User: A methionine sits on a loop in the site this antibody Fv is modelled against, on the sulfur carrier protein ThiS from a Bacteroidales bacterium.

The target sequence is MTIYLNNEPIKLEKSIFLSDFLKQKNISTQGIAIAIDQTIIPRTQWEETLLMPDQKILIIHAVTGG

The starting design is VH: DVQLQESGPGLVKPSQSLSLTCTVTGYSITSGTLSNWIRQFPGNKLEWMGYINYNGSTYYNPSLKSRISITRDTSKNQFFLQLNSVTTEDTATYYCAIIRRTGDYWGQGTLVTVSA VL: DIVLTQSPTIMSVSPGEKVTLTCSASSSLNSQLLYWYQQKPGSSPKVWIYSASKLASGVPARFSGSGSGTSYSLTISSMEAEDAASYFCLQIESTTLTFGGGTKLELK

Here is the predicted structure of the unmutated complex.
């Protein structure tokens, strides 16, 4: 299956949860938000969110204020 | 507490459409999970029918092809099953379920009998 | 198209015996998306094991899960009367879900 991370295609052999995908790609989770197909996925749901074919994942870096 | 409840007619005539509603309380169907319809035949076999995912995309069991439609109403936190052109082989207990990584929520099931 | 095969269809065991239930797949699976369900008569299925080997909340420690690739197992170290139920495996692959045919576990 293919997904898109910041518009870059990534091929996955099997379905994977969002949290495991971030670990596999060594993406730091501090100070970021994640959107899939223009829907923000709350951090509390990352472990439960299964990635689907052709989904567009956007990493949004927040400006830290606290 | 999370509850799922199936509702709809328990008896449907052959060649008609079966329509069911799943009403979900205590959990949002737009959370990053899958809202499923699953049926259990006499003899206990389970068949996944399809799901509507958190963003509204639908995926169906190929064996049900174009007979099945799953829709939702996010304002009422409900999702729906329509199965067209039913036969007596569609007689089963129908469950709605939200399937999660570490657990799931199931309705109690509703028996739908297809009979003349 | 993944097929999950569970054999035997019915298994009768005495209290205290070790039980091993198997789930065989037609092709290699992602073990993180392999589930086991327990179902008692009159009730809906309940997730029992997730990610092939992790126990769901409230599941007794006598249960364990193992496997990879095409072969997965649910084991009960010592059969208890309350363990008599039907057990199903489930796989999520790409955009589809597949249930095994189930094994009915009976107390002898």
């Amino acid at each position: 299956m293919t997904i898109y991370l910041n518009n870059e295609p990534i091929k996955l052999e099997k379905s994977i949860f969002l949290s495991d995908f971030l670990k596999q790609k060594n993406i730091s989770t501090q100070g970021i938000a994640i959107a899939i197909d223009q829907t923000i996925i709350p951090r509390t749901q990352w472990e439960e969110t299964l990635l689907m074919p052709d989904q567009k994942i956007l990493i949004i870096h927040a400006v830290t204020g606290g | 507490d999370v509850q799922l409840q199936e509702s709809g007619p328990g008896l449907v005539k052959p060649s008609q459409s079966l329509s069911l509603t799943c009403t979900v309380t205590g959990y949002s169907i737009t959370s990053g999970t899958l809202s499923n319809w699953i049926r259990q035949f006499p003899g206990n076999k389970l068949e996944w029918m399809g799901y509507i995912n958190y963003n509204g995309s639908t995926y169906y069991n190929p064996s049900l092809k174009s007979r099945i439609s799953i829709t939702r109403d996010t304002s009422k936190n409900q999702f729906f099953l329509q199965l067209n052109s039913v036969t007596t082989e569609d007689t089963a207990t129908y469950y709605c379920a939200i399937i999660r990584r570490t657990g799931d929520y199931w309705g109690q099931g509703t028996l739908v009998t297809v009979s003349a | 198209d993944i097929v999950l095969t569970q054999s035997p269809t019915i298994m009768s065991v005495s209290p205290g015996e070790k039980v091993t239930l198997t789930c065989s797949a037609s092709s290699s699976l992602n073990s993180q998306l392999l589930y086991w369900y327990q179902q008692k008569p009159g009730s809906s299925p309940k997730v029992w094991i997730y990610s092939a080997s992790k126990l769901a909340s409230g599941v007794p420690a006598r249960f364990s899960g193992s496997g990879s690739g095409t072969s997965y197992s649910l084991t009960i170290s010592s059969m208890e009367a309350e363990d008599a139920a039907s057990y199903f495996c489930l796989q999520i692959e790409s955009t589809t879900l597949t249930f095994g045919g189930g094994t009915k576990l009976e107390l002898k």

How should I read the results?

Expert: Every structure and every change in binding is predicted, not measured. Residues are numbered sequentially along each chain, not by an antibody scheme. Each trial is compared with the working design, the best so far.

User: The first trial changes heavy-chain Arg101 to Lys and light-chain Leu33 to Gln. The arginine forms a salt bridge with target Asp20, lies against Phe17 and hydrogen-bonds to Ser19, Glu47 and Glu48. The leucine touches target Ser15, Phe17 and Leu50. How would you characterise the outcome?

Expert: Predicted binding is impaired, and no reliable pose emerges. Lysine keeps the charge but offers fewer hydrogen bonds, while glutamine brings polarity to a greasy patch. Either could be responsible.

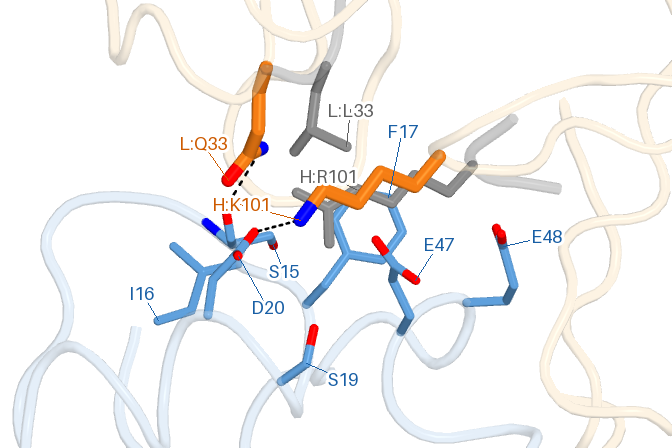
Heavy-chain Arg101 to Lys and light-chain Leu33 to Gln near target Phe17 and Asp20, with old side chains gray, new ones orange and target residues blue. Each close-up shows one of several predicted models, with close polar atoms joined by dashes; the description keeps to bonds found in a majority of the models.

User: Would heavy-chain Gly32 to Ala with light-chain Gln32 to Glu mature affinity? The glycine backbone hydrogen-bonds to target Gln45, and the glutamine grazes target Phe17 and Asp20.

Expert: No, predicted affinity stays flat. The alanine finds no lasting contact, the glutamate sits near the similarly charged Asp20, and heavy-chain Tyr54 loses its hydrogen bond to target Gln55. The contacts don't explain why this costs so little.

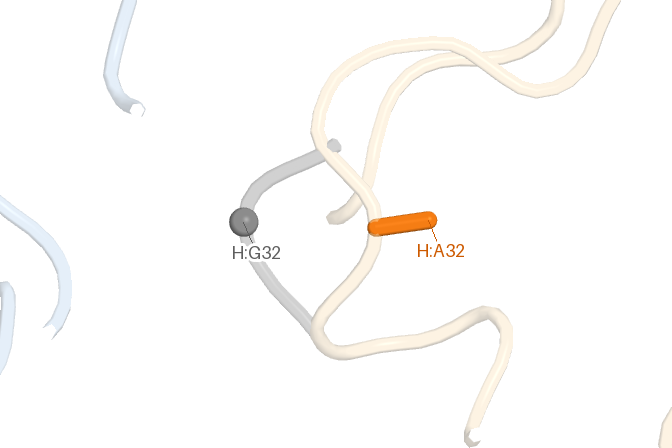
Heavy-chain Gly32 to Ala, with the old binder laid onto the new pose and no target residue close enough to draw.

User: Take heavy-chain Ser31 to Thr, heavy-chain Tyr51 to Leu and light-chain Leu33 to Arg. The serine hydrogen-bonds to target Gln45, the tyrosine rests on target Met52, and the leucine covers the Phe17 patch. Do they reduce binding?

Expert: Yes, they are predicted to reduce it, and the pose is uncertain. A charge against target Phe17 and Leu50 may be costly, as may losing the ring on Met52, but the mutations can't be separated.

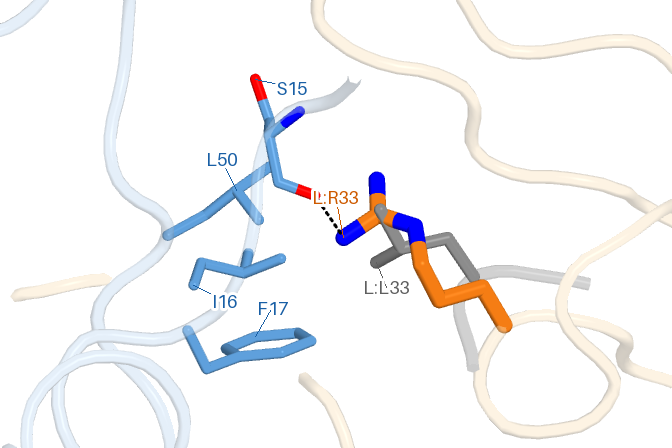
Light-chain Leu33 to Arg beside target Ser15, Phe17 and Leu50.

User: Does heavy-chain Tyr51 to Phe, at target Met52, strengthen binding when paired with heavy-chain Arg101 to Tyr, at target Asp20?

Expert: No, modelled binding gets far weaker, with no dependable pose. Phenylalanine drops only a hydroxyl, whereas tyrosine cannot form the salt bridge. That makes position 101 the likelier cause, though this pair cannot establish it.

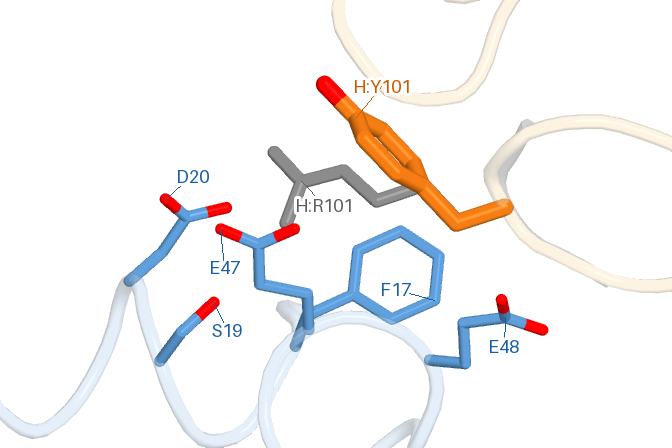
Heavy-chain Arg101 to Tyr among target Phe17, Asp20 and Glu48.

User: Consider heavy-chain Gly32 to Phe, Arg101 to Lys and Thr102 to Gly. The originals engage target Gln45, the Asp20 region and Glu48, respectively. Is the effect positive, negative or null?

Expert: Negative, by prediction, and the binder has no settled placement. A ring may crowd position 32, lysine may not reproduce arginine's network, and glycine lacks threonine's hydrogen-bonding hydroxyl. Their shares are unknown.

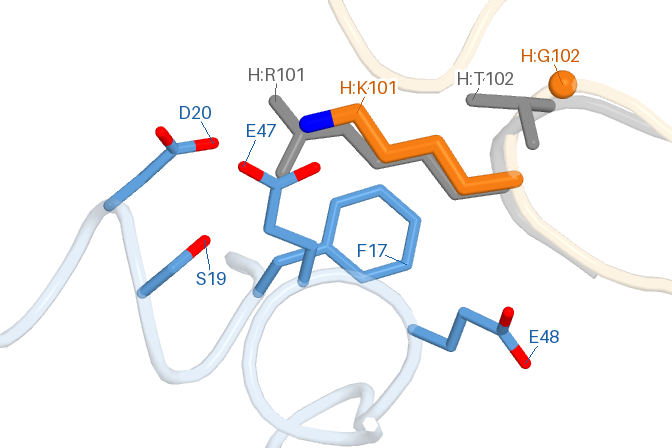
Heavy-chain Arg101 to Lys and Thr102 to Gly near target Asp20 and Glu48.

User: Is complex formation favoured or disfavoured by heavy-chain Gly32 to Ala alone, where the backbone bonds to target Gln45?

Expert: Neither; computed formation is essentially unaffected. Alanine keeps that bond and adds contact with target Gln45 and Thr49. A methyl seems to fit without contributing much.

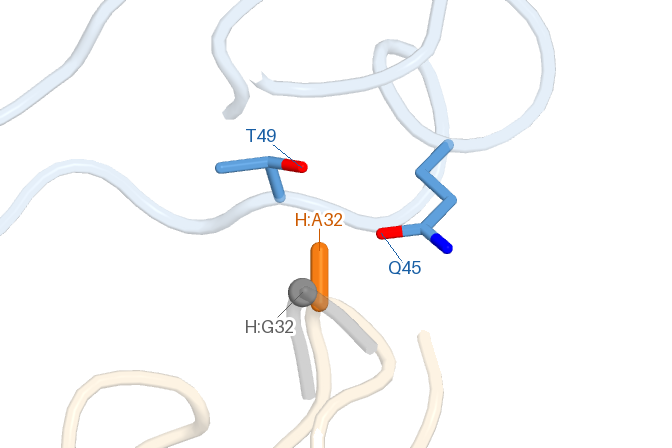
Heavy-chain Gly32 to Ala beside target Gln45 and Thr49.

User: Heavy-chain Ser31 hydrogen-bonds to target Gln45. What is the outcome of Ser31 to Gly?

Expert: Predicted binding is about unchanged. Glycine only brushes Gln45, while heavy-chain Tyr54 gains a hydrogen bond to the backbone of target Leu50. The serine's bond looks dispensable or easily offset.

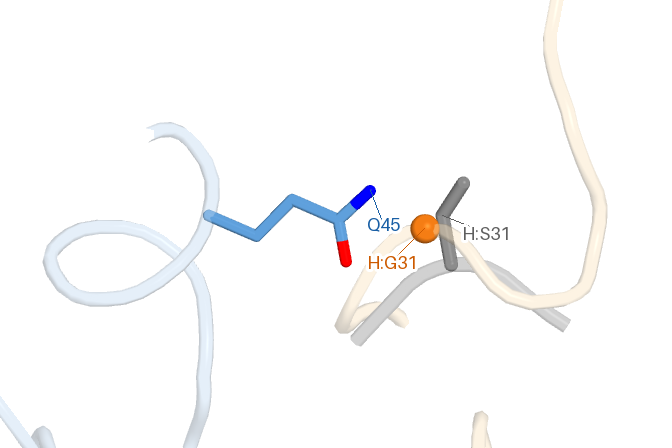
Heavy-chain Ser31 to Gly near target Gln45.

User: Light-chain Thr95 rests on target Pro53. Is Thr95 to Ala affinity-maturing?

Expert: No, modelled affinity stays level. Alanine still meets Pro53, suggesting a methyl is enough. Light-chain Glu93 also picks up contacts with target Lys14 and the Ser15 backbone.

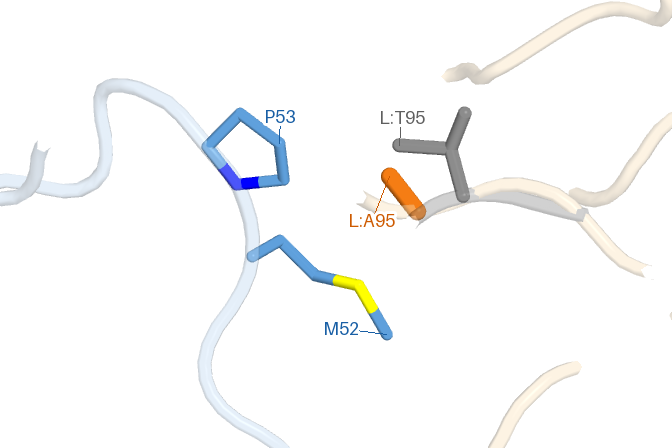
Light-chain Thr95 to Ala beside target Met52 and Pro53.

User: Does heavy-chain Ser31 to His with Arg101 to Tyr reduce binding? These are the partners of target Gln45 and Asp20.

Expert: Yes, the predicted reduction is large, and no trustworthy pose appears. Both trials containing this tyrosine fare similarly, which points to the missing arginine without clearing the histidine.

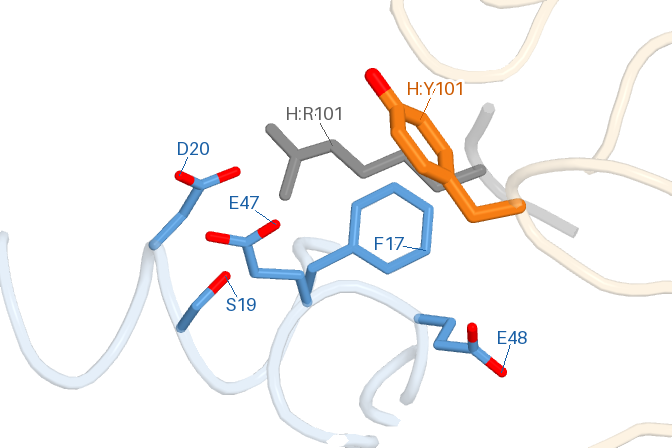
Heavy-chain Arg101 to Tyr near target Ser19, Asp20 and Glu47.

User: Light-chain Ser28 bonds through its backbone to target Lys14, and light-chain Asn30 touches Lys14 and bonds to the target's Ser15 backbone. Do Ser28 to Leu and Asn30 to Phe strengthen binding?

Expert: No, expected binding stays about the same. Both hydrogen bonds go, the leucine hardly reaches Lys14, and light-chain Leu33 slips off target Leu50. The phenylalanine lies against Lys14, perhaps compensating along its hydrocarbon stem.

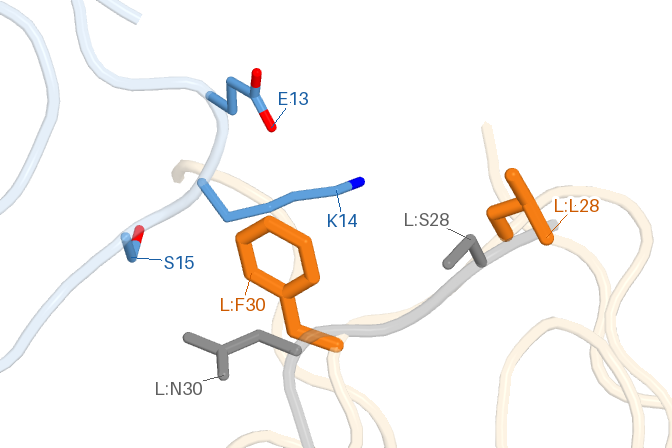
Light-chain Ser28 to Leu and Asn30 to Phe near target Glu13, Lys14 and Ser15.

User: Heavy-chain Asn53 only skims target Met52 and Gln55. Is the effect of Asn53 to Ile positive, negative or null?

Expert: Positive in the prediction, so this becomes the working design. Isoleucine settles on Met52, and heavy-chain Tyr59 joins it. Heavy-chain Tyr54 trades contact with target Thr49 for Thr39. A nonpolar side chain probably buries the methionine better than an amide does.

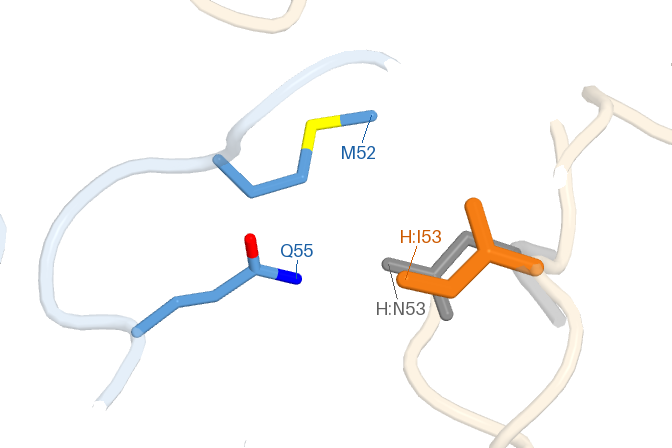
Heavy-chain Asn53 to Ile beside target Met52 and Gln55.

User: Heavy-chain Arg101 now lies against target Phe17 and Glu47, keeping its Asp20 salt bridge and its bonds to Glu47 and Glu48. Does Arg101 to Tyr alone favour or disfavour the complex?

Expert: It is strongly disfavoured in the model, with no credible pose. This mutation is therefore enough by itself for a large loss. A neutral ring presumably cannot replace a long, positive hydrogen-bond donor among acidic residues.

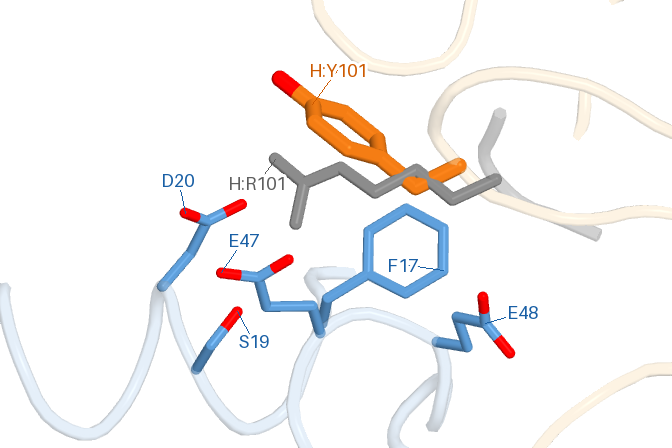
Heavy-chain Arg101 to Tyr among target Phe17, Asp20, Glu47 and Glu48.

User: How would you characterise heavy-chain Gly32 to Ala with Tyr54 to Phe? The glycine bonds to target Gln45, and the tyrosine contacts target Thr39 and Ile41.

Expert: Predicted binding improves, and both mutations enter the working design. Alanine keeps the backbone bond and presses on target Gln45 and Thr49, while phenylalanine adds target Ile36 to the ring's contacts. Removing the hydroxyl may suit this largely nonpolar patch. Alanine alone is neutral on the starting design, which hints at phenylalanine, but that mutation is not isolated.

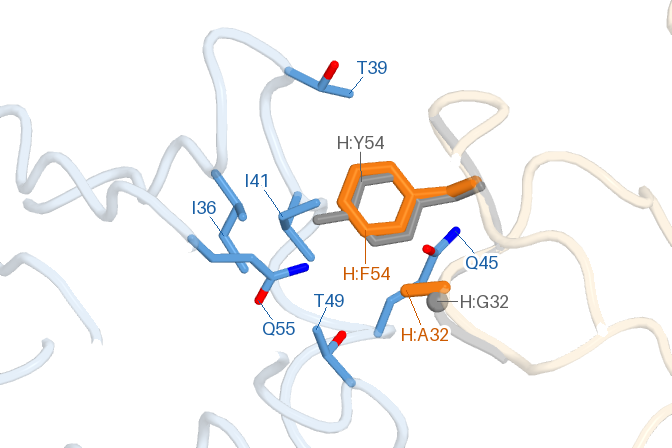
Heavy-chain Gly32 to Ala and Tyr54 to Phe near target Ile36, Thr39, Ile41 and Gln45.

User: Light-chain Leu29 just grazes target Lys14, and light-chain Gln32 now has no stable contact. Would Leu29 to Ile with Gln32 to Glu mature affinity?

Expert: No, computed affinity stays flat. Isoleucine is equally marginal, glutamate again approaches target Asp20, and light-chain Glu93 gains a bond to the target's Ser15 backbone. Both positions seem too peripheral to matter much.

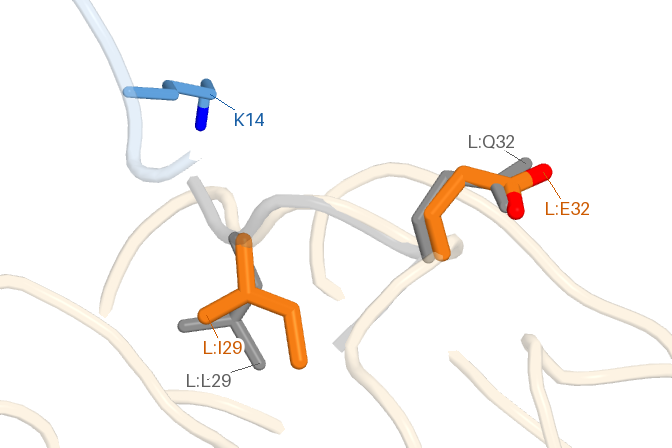
Light-chain Leu29 to Ile and Gln32 to Glu, with target Lys14.

User: Heavy-chain Thr33 lightly touches target Glu48, and heavy-chain Ile53 sits on target Met52. Does Thr33 to Asn with Ile53 to Val reduce binding?

Expert: Yes, it sharply reduces predicted binding. Asparagine holds no contact, and the shorter valine scarcely reaches Met52. Poorer methionine burial may contribute, but these small changes don't fully explain so large a drop.

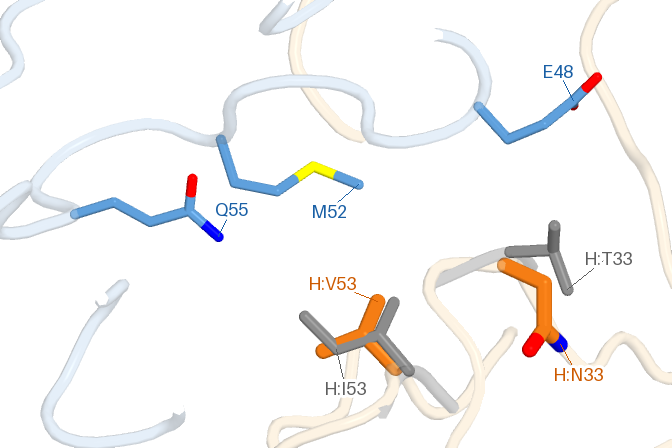
Heavy-chain Thr33 to Asn and Ile53 to Val near target Glu48, Met52 and Gln55.

User: Heavy-chain Ser31 now only brushes target Gln45, while heavy-chain Tyr59 leans on target Met52. Do Ser31 to Leu and Tyr59 to Asp strengthen binding?

Expert: No, modelled binding gets weaker. Leucine reaches target Pro42 and Gln45, and heavy-chain Arg100 gains contact with target Glu48. However, aspartate makes no lasting contact, heavy-chain Ile53 leaves Met52, and heavy-chain Ala32 loses Gln45. Uncovering the methionine is a plausible cause, though leucine may also displace its loop.

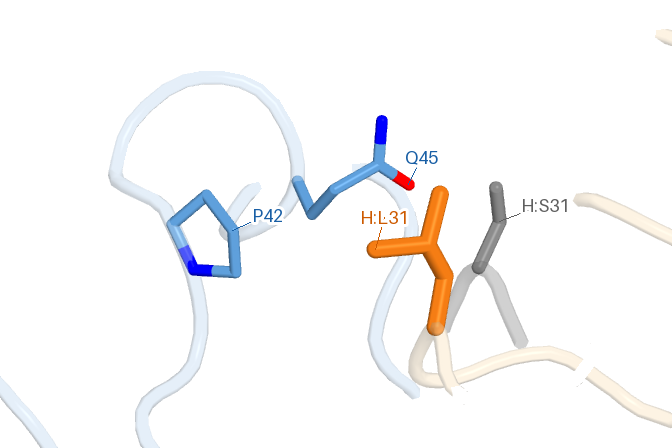
Heavy-chain Ser31 to Leu beside target Pro42 and Gln45.

User: Take heavy-chain Thr33 to Gly with light-chain Gln32 to Glu and Thr96 to Ser. Only the heavy-chain threonine makes any contact, faintly, with target Glu48. Positive, negative or null?

Expert: Positive, as predicted binding goes, and all three are carried forward. Glycine and serine make no persistent contact, and glutamate lies near target Asp20, but heavy-chain Ala32 now also meets target Glu48. Glycine may let that loop settle closer. The contacts explain little, and no single mutation earns the credit.

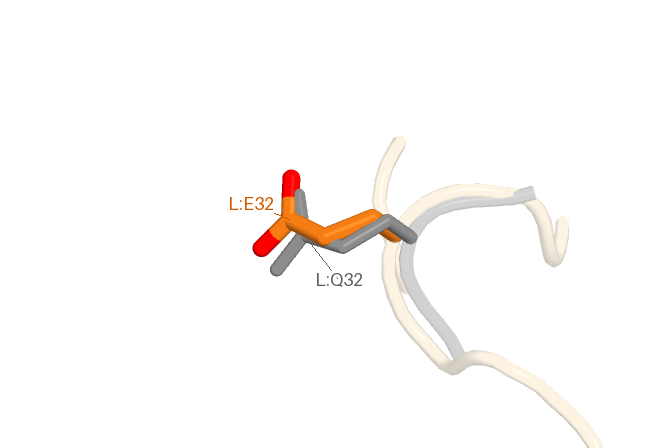
Light-chain Gln32 to Glu, with no target residue close enough to draw.

User: Which design is best overall?

Expert: This latest working design, with far better predicted binding than the start and a confidently modelled interface. It carries heavy-chain Gly32 to Ala, Thr33 to Gly, Asn53 to Ile and Tyr54 to Phe, plus light-chain Gln32 to Glu and Thr96 to Ser.

Its sequence is VH: DVQLQESGPGLVKPSQSLSLTCTVTGYSITSAGLSNWIRQFPGNKLEWMGYIIFNGSTYYNPSLKSRISITRDTSKNQFFLQLNSVTTEDTATYYCAIIRRTGDYWGQGTLVTVSA VL: DIVLTQSPTIMSVSPGEKVTLTCSASSSLNSELLYWYQQKPGSSPKVWIYSASKLASGVPARFSGSGSGTSYSLTISSMEAEDAASYFCLQIESTSLTFGGGTKLELK

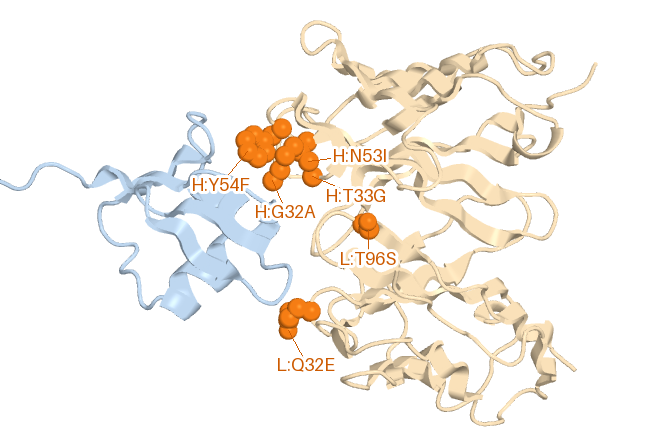
The whole final complex, with the target pale blue, the binder pale orange and side chains that differ from the start as orange spheres.

User: What does this target want from a binder?

Expert: The predictions favour arginine at heavy-chain 101, spanning target Phe17, Asp20, Glu47 and Glu48, with heavy-chain Thr102 also bonding to Glu48. They favour nonpolar cover for target Met52 from heavy-chain Tyr51, Ile53 and Tyr59, and heavy-chain Phe54 against target Ile36, Thr39 and Ile41. A small residue suits heavy-chain 32, beside target Gln45, and leucine suits light-chain 33, on target Phe17 and Leu50. Light-chain positions 28 to 30, 32 and 95 tolerate the changes tried.

The clearest thing to avoid is tyrosine at heavy-chain 101. On evidence from combined mutations only, the predictions also discourage lysine there, polar or charged residues at light-chain 33, a bulky ring at heavy-chain 32, and shorter side chains around target Met52.